# Mutating a nanobody against UPF0225 protein CWE24_11280

A tryptophan in one of its loops is the landmark of this site on UPF0225 protein CWE24_11280. Other aromatic side chains and several acidic ones lie nearby. Every structure and binding effect described here is computed, not measured.

Target: MNKPVSKKCPCGGGKYAKCCEPFHTGTKLPRTPEELMRSRYSAYARGLTEYVRSSWHPSTLPEGLTLEDNPEWLQLQIIATGSHGNRGYVHFKAYFQVDDDIGVMEEQSHFVREQGRWYYLEGEVVDA

Starting nanobody: EVQLVESGGGLVQAGGSLRLSCVASGIIRLGDRLAWYRQPPGNERDWVATIRGFEKSYADSVKGRFTVSRDNAKNTLYLQMNSLEPEDTATYYCWDDRNKIWGQGTLVTVSS

Residues are numbered sequentially along each chain, with no antibody numbering scheme. Each mutant is built on, and compared with, the template: the best design so far.

## S57I

Ser57, in the nanobody's CDR2, grazes the target's loop from Pro62 to Leu65. Isoleucine here is predicted to impair binding. The mutant cannot be placed reliably, perhaps because a branched side chain crowds the loop.

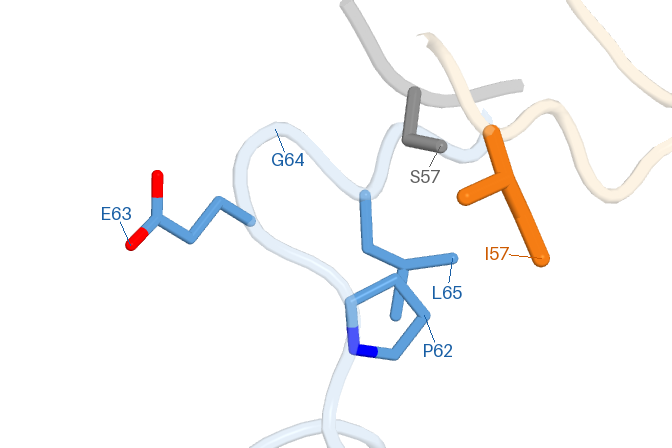
S57I beside target Pro62 to Leu65, with the old side chain gray, the new one orange and target residues blue. Here and below, any dashes link polar atoms that lie close in one sampled model; the text goes by what most predictions agree on, which may be fewer bonds.

## F54I

Phe54 of CDR2 rests against the target's Asp69, Pro71, Trp73 and Phe96. With isoleucine, predicted binding is weaker. No dependable model of the complex emerges. Both residues are hydrophobic, so the ring's size and flatness probably matter.

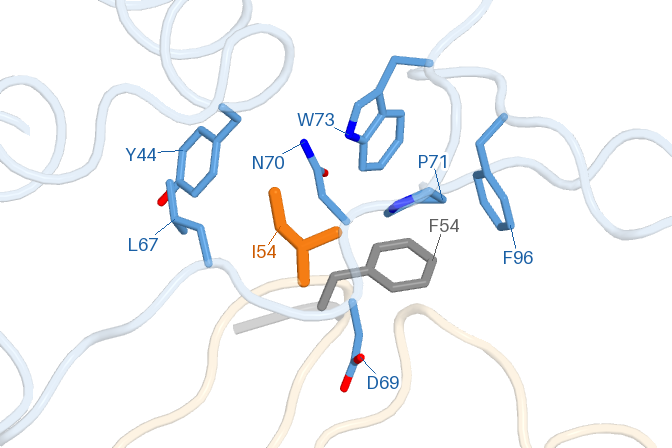
F54I near target Pro71, Trp73 and Phe96.

## D32S

Asp32 in CDR1 only brushes the target's Val125. Serine leaves predicted binding essentially unchanged. Its contact is equally faint, and although nanobody Lys56 gains a salt bridge to target Glu68, the mutation is not kept.

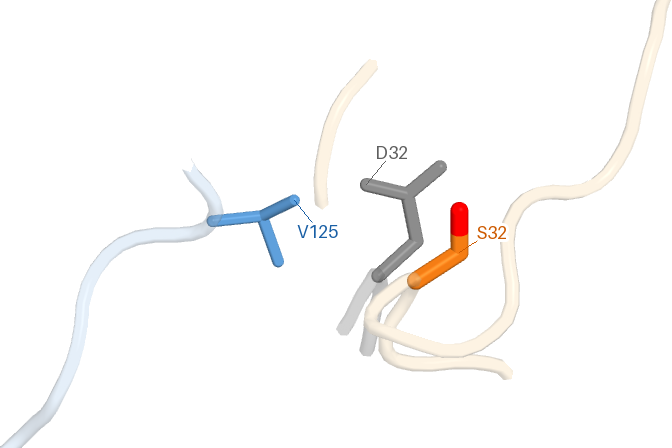
D32S beside target Val125.

## G31N

Gly31, also in CDR1, lies just within reach of target Val125. The predicted effect of asparagine is neutral. It meets the target's Met105 and Val125 and hydrogen-bonds to Glu107, and the Lys56 bridge to Glu68 appears again. The cost of stripping water from the amide may cancel these gains. Glycine stays.

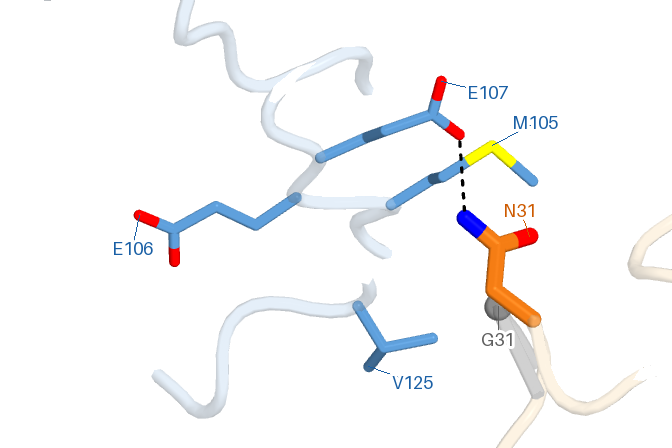
G31N with target Met105, Glu107 and Val125.

## K56Y

Lys56 in CDR2 pairs its backbone with target Thr66 and forms a salt bridge with target Asp69. When tyrosine replaces it, predicted binding is reduced. The binding geometry becomes uncertain, plausibly because a neutral ring cannot complement this acidic loop.

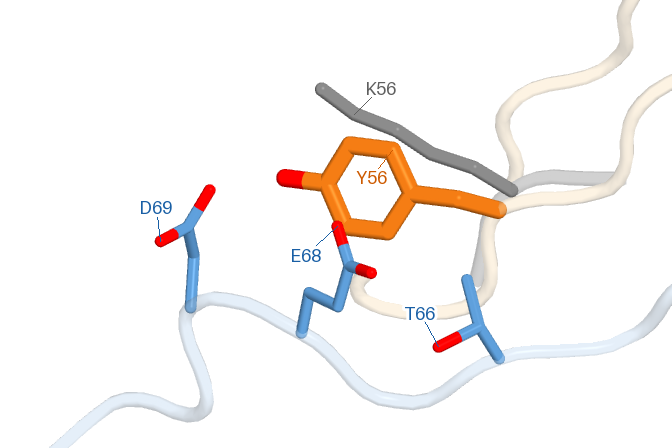
K56Y near target Thr66, Glu68 and Asp69.

## S57H

Histidine now replaces Ser57, which skims the target's Pro62 to Leu65. The predicted effect is negative. As with isoleucine, the model finds no convincing placement, suggesting little room for bulk, whether polar or hydrophobic.

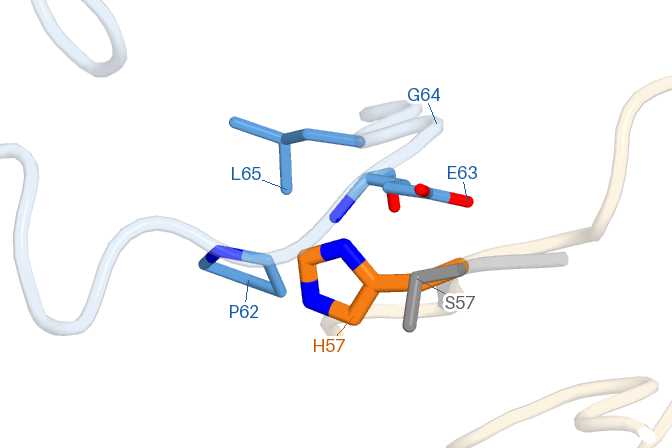
S57H beside target Pro62 to Leu65.

## A59K

Ala59 in CDR2 makes glancing contact with target Glu63. Lysine is predicted to improve binding, and this mutant becomes the template.

Lys59 is still only marginally in contact with Glu63. Elsewhere, nanobody Ser57 settles against target Pro62 and Lys56 bridges to Glu68, though that bridge also appeared in neutral mutants. Longer-range attraction to the acidic loop may help, but the contacts give no clear explanation.

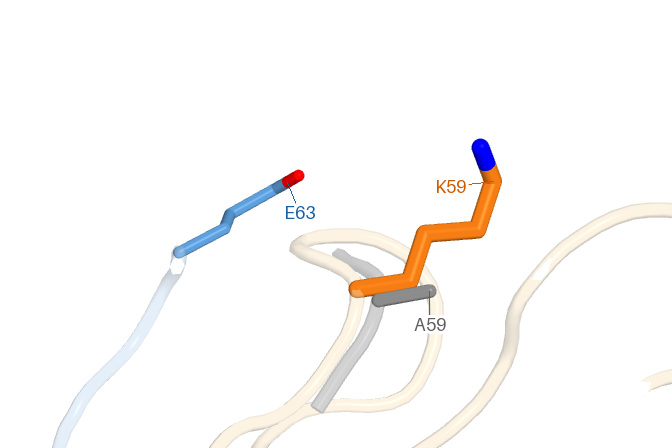
A59K beside target Glu63.

## E55Y

Glu55 in CDR2 hydrogen-bonds to the target's Tyr44 and lies against Trp56, Leu65 and Leu67. Predicted binding is stronger with tyrosine, which joins the template.

The ring contacts target Trp56, Pro62 and Leu65, a largely nonpolar setting that probably suits it better than a carboxylate. Neighboring Phe54 also shifts, leaving target Asp69, Pro71 and Phe96 for Tyr44 and Phe92 and gaining a backbone hydrogen bond to Asn70. This rearrangement may contribute too.

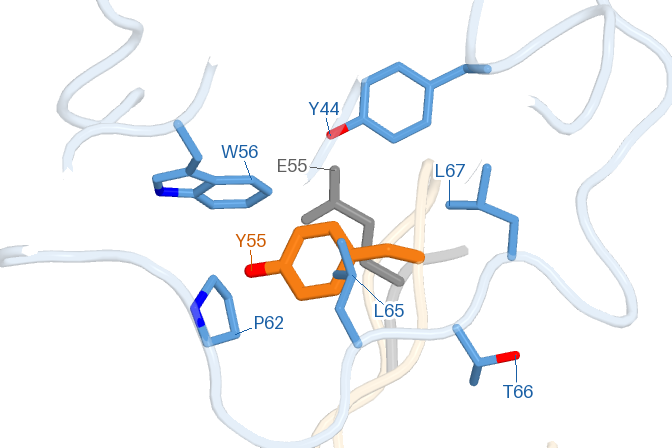
E55Y among target Tyr44, Trp56, Pro62 and Leu65.

## G31D

In this template, Gly31 lightly touches the target's Met105 and Val125. Aspartate is predicted to impair binding. It presses against both, while nanobody Phe54 loses its hydrogen bond to Asn70. A negative charge may be unwelcome between nonpolar side chains and near target Glu107.

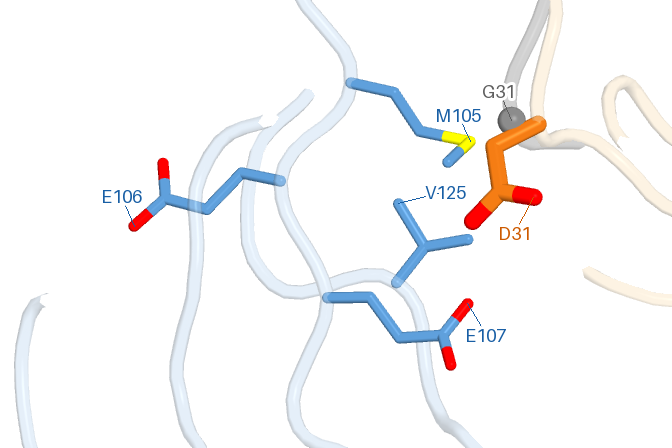
G31D with target Met105, Glu107 and Val125.

## R52H

Arg52 in CDR2 forms a salt bridge with target Glu107. With histidine, predicted binding is improved, and the mutation is carried forward. His52 hydrogen-bonds to the same glutamate and adds contact with target Met105. A compact ring serving both a polar and a nonpolar neighbor seems to outweigh the lost ion pair.

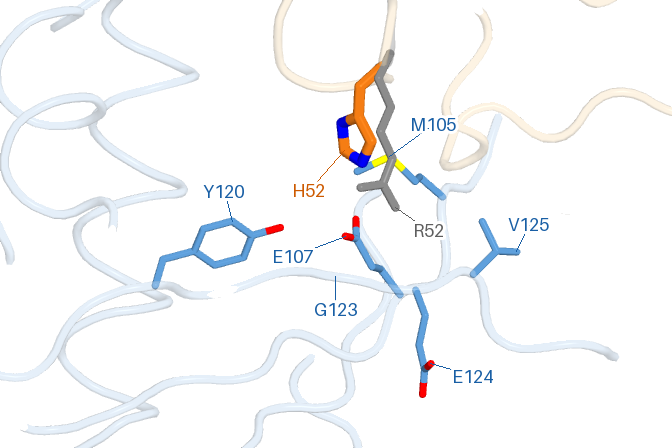
R52H beside target Met105 and Glu107.

## L30A

Leu30 in CDR1 leans on the target's Trp73, Phe96 and Met105. Shortening it to alanine has a positive predicted effect, giving a new template. Ala30 still reaches Phe96 and Met105, but no longer Trp73. The smaller residue may ease crowding near nanobody Phe54, though the contacts alone do not account for the gain.

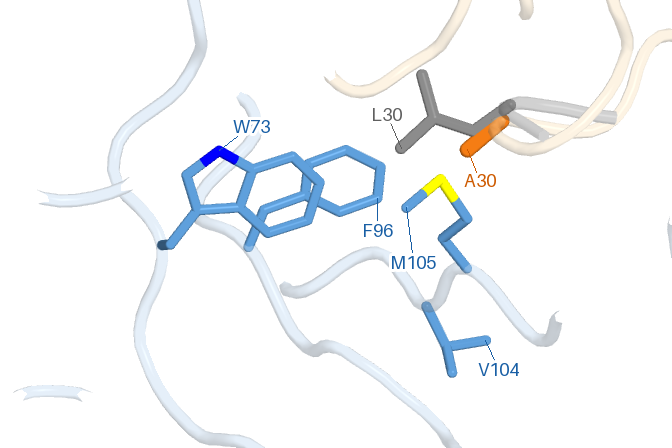
L30A near target Trp73, Phe96 and Met105.

## G31N revisited

Gly31 now grazes the target's Met105, Glu107 and Val125, and asparagine is introduced into this later template. Predicted binding is weaker.

Asn31 again contacts Met105 and Val125, but its hydrogen bond goes to the backbone of target Glu106. Nanobody Arg29 gains contact with target Asp127, while Ala30 loses Met105. The remodelled interface may have less room here: a mutation that is harmless in one background can be costly in another.

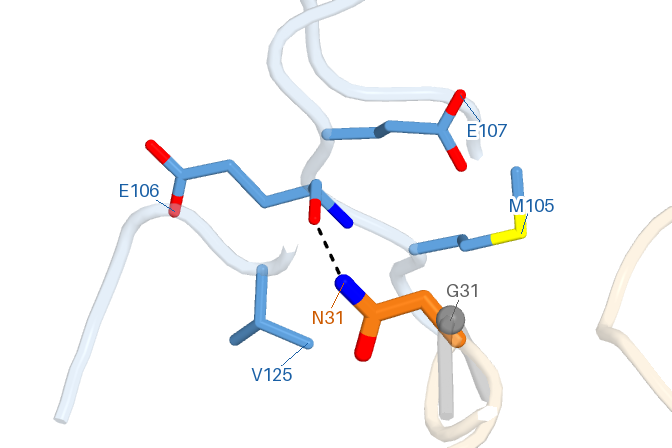
G31N with target Met105, Glu106 and Val125.

## F54D

By now, Phe54 nestles among the target's Tyr41, Tyr44, Trp73, Phe92 and Met105. Aspartate is predicted to impair binding severely. No trustworthy complex results. Like isoleucine, it removes the ring, and it would also bring a charge into a hydrophobic pocket.

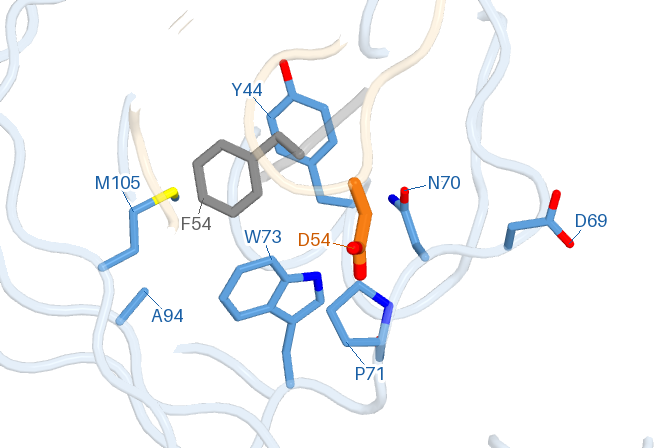
F54D, overlaid on the template's pose, near target Tyr44, Trp73 and Met105.

## S57P

Ser57, still lightly touching the target's Pro62 to Leu65, is changed to proline. Predicted binding is greatly reduced, and the nanobody's position becomes doubtful. Proline restricts the backbone and lacks an amide hydrogen, so it could disrupt the pairing that nanobody Lys56 and Tyr58 make with the target's backbone.

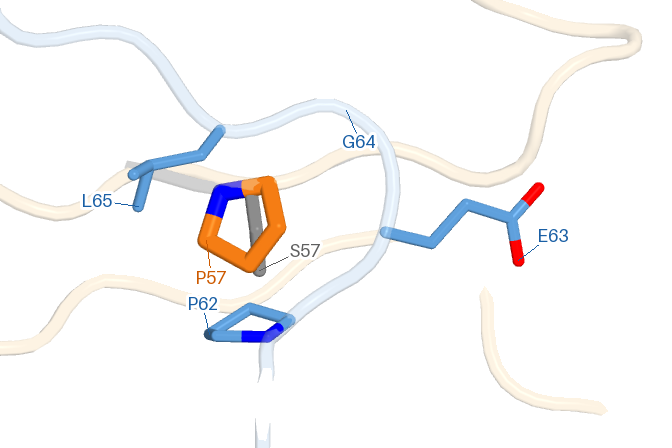
S57P, overlaid on the template's pose, beside target Pro62 to Leu65.

## G53Y

Gly53 in CDR2 sits at the fringe of the target's Asn70, Pro71, Trp73 and Met105. The predicted effect of tyrosine is strongly negative. The mutant has no well-defined binding mode. There may be no space for a ring, or the loop may need a backbone shape that favors glycine.

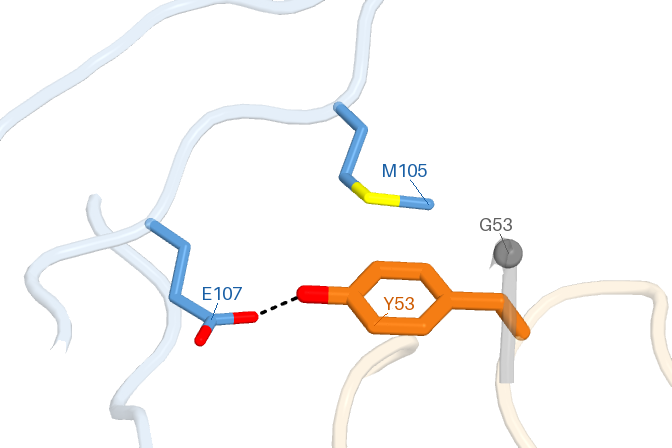
G53Y near target Met105 and Glu107.

## K56R

Arginine replaces Lys56, which holds target Thr66 through its backbone and Asp69 through its charge. Predicted binding is about the same, so the template keeps lysine.

Arg56 preserves the Thr66 pairing and trades the salt bridge for hydrogen bonds to the backbone of target Glu68 and Asp69. Nanobody Asp60 loses its packing against target Glu63. Either long, basic side chain appears to serve where tyrosine does not.

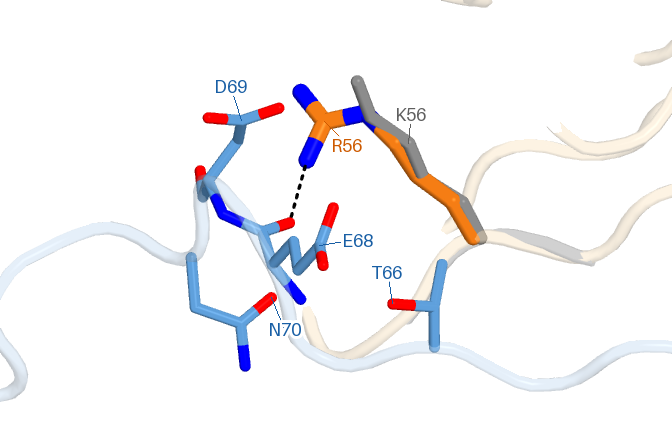
K56R near target Thr66, Glu68 and Asp69.

## Y55H

Tyr55 lies against the target's Trp56, Pro62 and Leu65. With histidine, predicted binding is much weaker. The complex cannot be modelled with confidence. A smaller, more polar ring probably fills this patch poorly, although that does not explain why the original glutamate gave a workable pose.

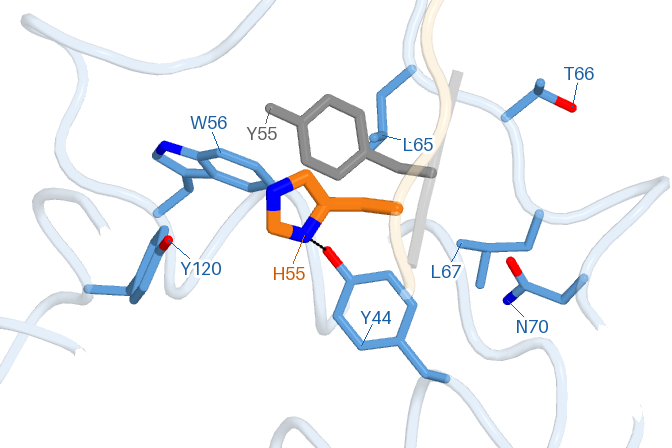
Y55H among target Tyr44, Trp56 and Leu65.

## The resulting design

The best design carries L30A, R52H, E55Y and A59K. Its modelled interface is confident, and its predicted binding is far stronger than that of the starting nanobody.

Final nanobody: EVQLVESGGGLVQAGGSLRLSCVASGIIRAGDRLAWYRQPPGNERDWVATIHGFYKSYKDSVKGRFTVSRDNAKNTLYLQMNSLEPEDTATYYCWDDRNKIWGQGTLVTVSS

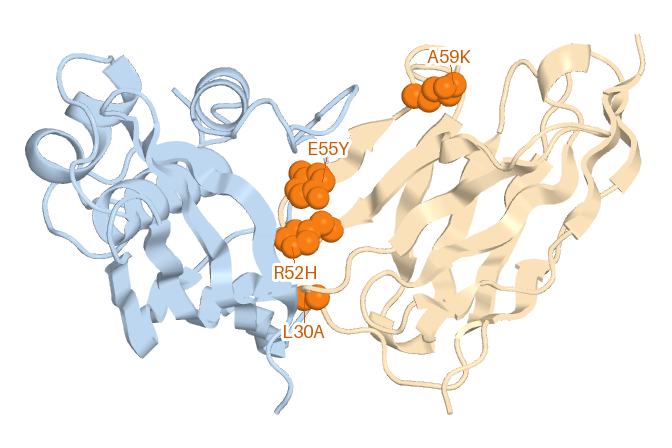
The final complex, with the target pale blue, the nanobody pale orange and the mutated side chains as orange spheres.

## What the predictions favor

CDR2 carries most of the interface. The predictions favor two large aromatic residues there: Phe54 in the pocket lined by target Tyr41, Tyr44, Trp73, Phe92 and Met105, and Tyr55 against target Trp56, Pro62 and Leu65. Beside them, histidine at nanobody position 52 suits the target's Met105 and Glu107.

Along the target's acidic loop, the nanobody does best with lysine or arginine at 56 and lysine at 59, while its residues 56 and 58 pair backbone to backbone with the target. Small residues are favored at nanobody positions 30, 31, 53 and 57, whereas 32 accepts aspartate or serine.

The changes to avoid in the nanobody are loss of the ring at 54, histidine at 55, tyrosine at 53 or 56, bulk or proline at 57, and aspartate or asparagine at 31 in the refined interface.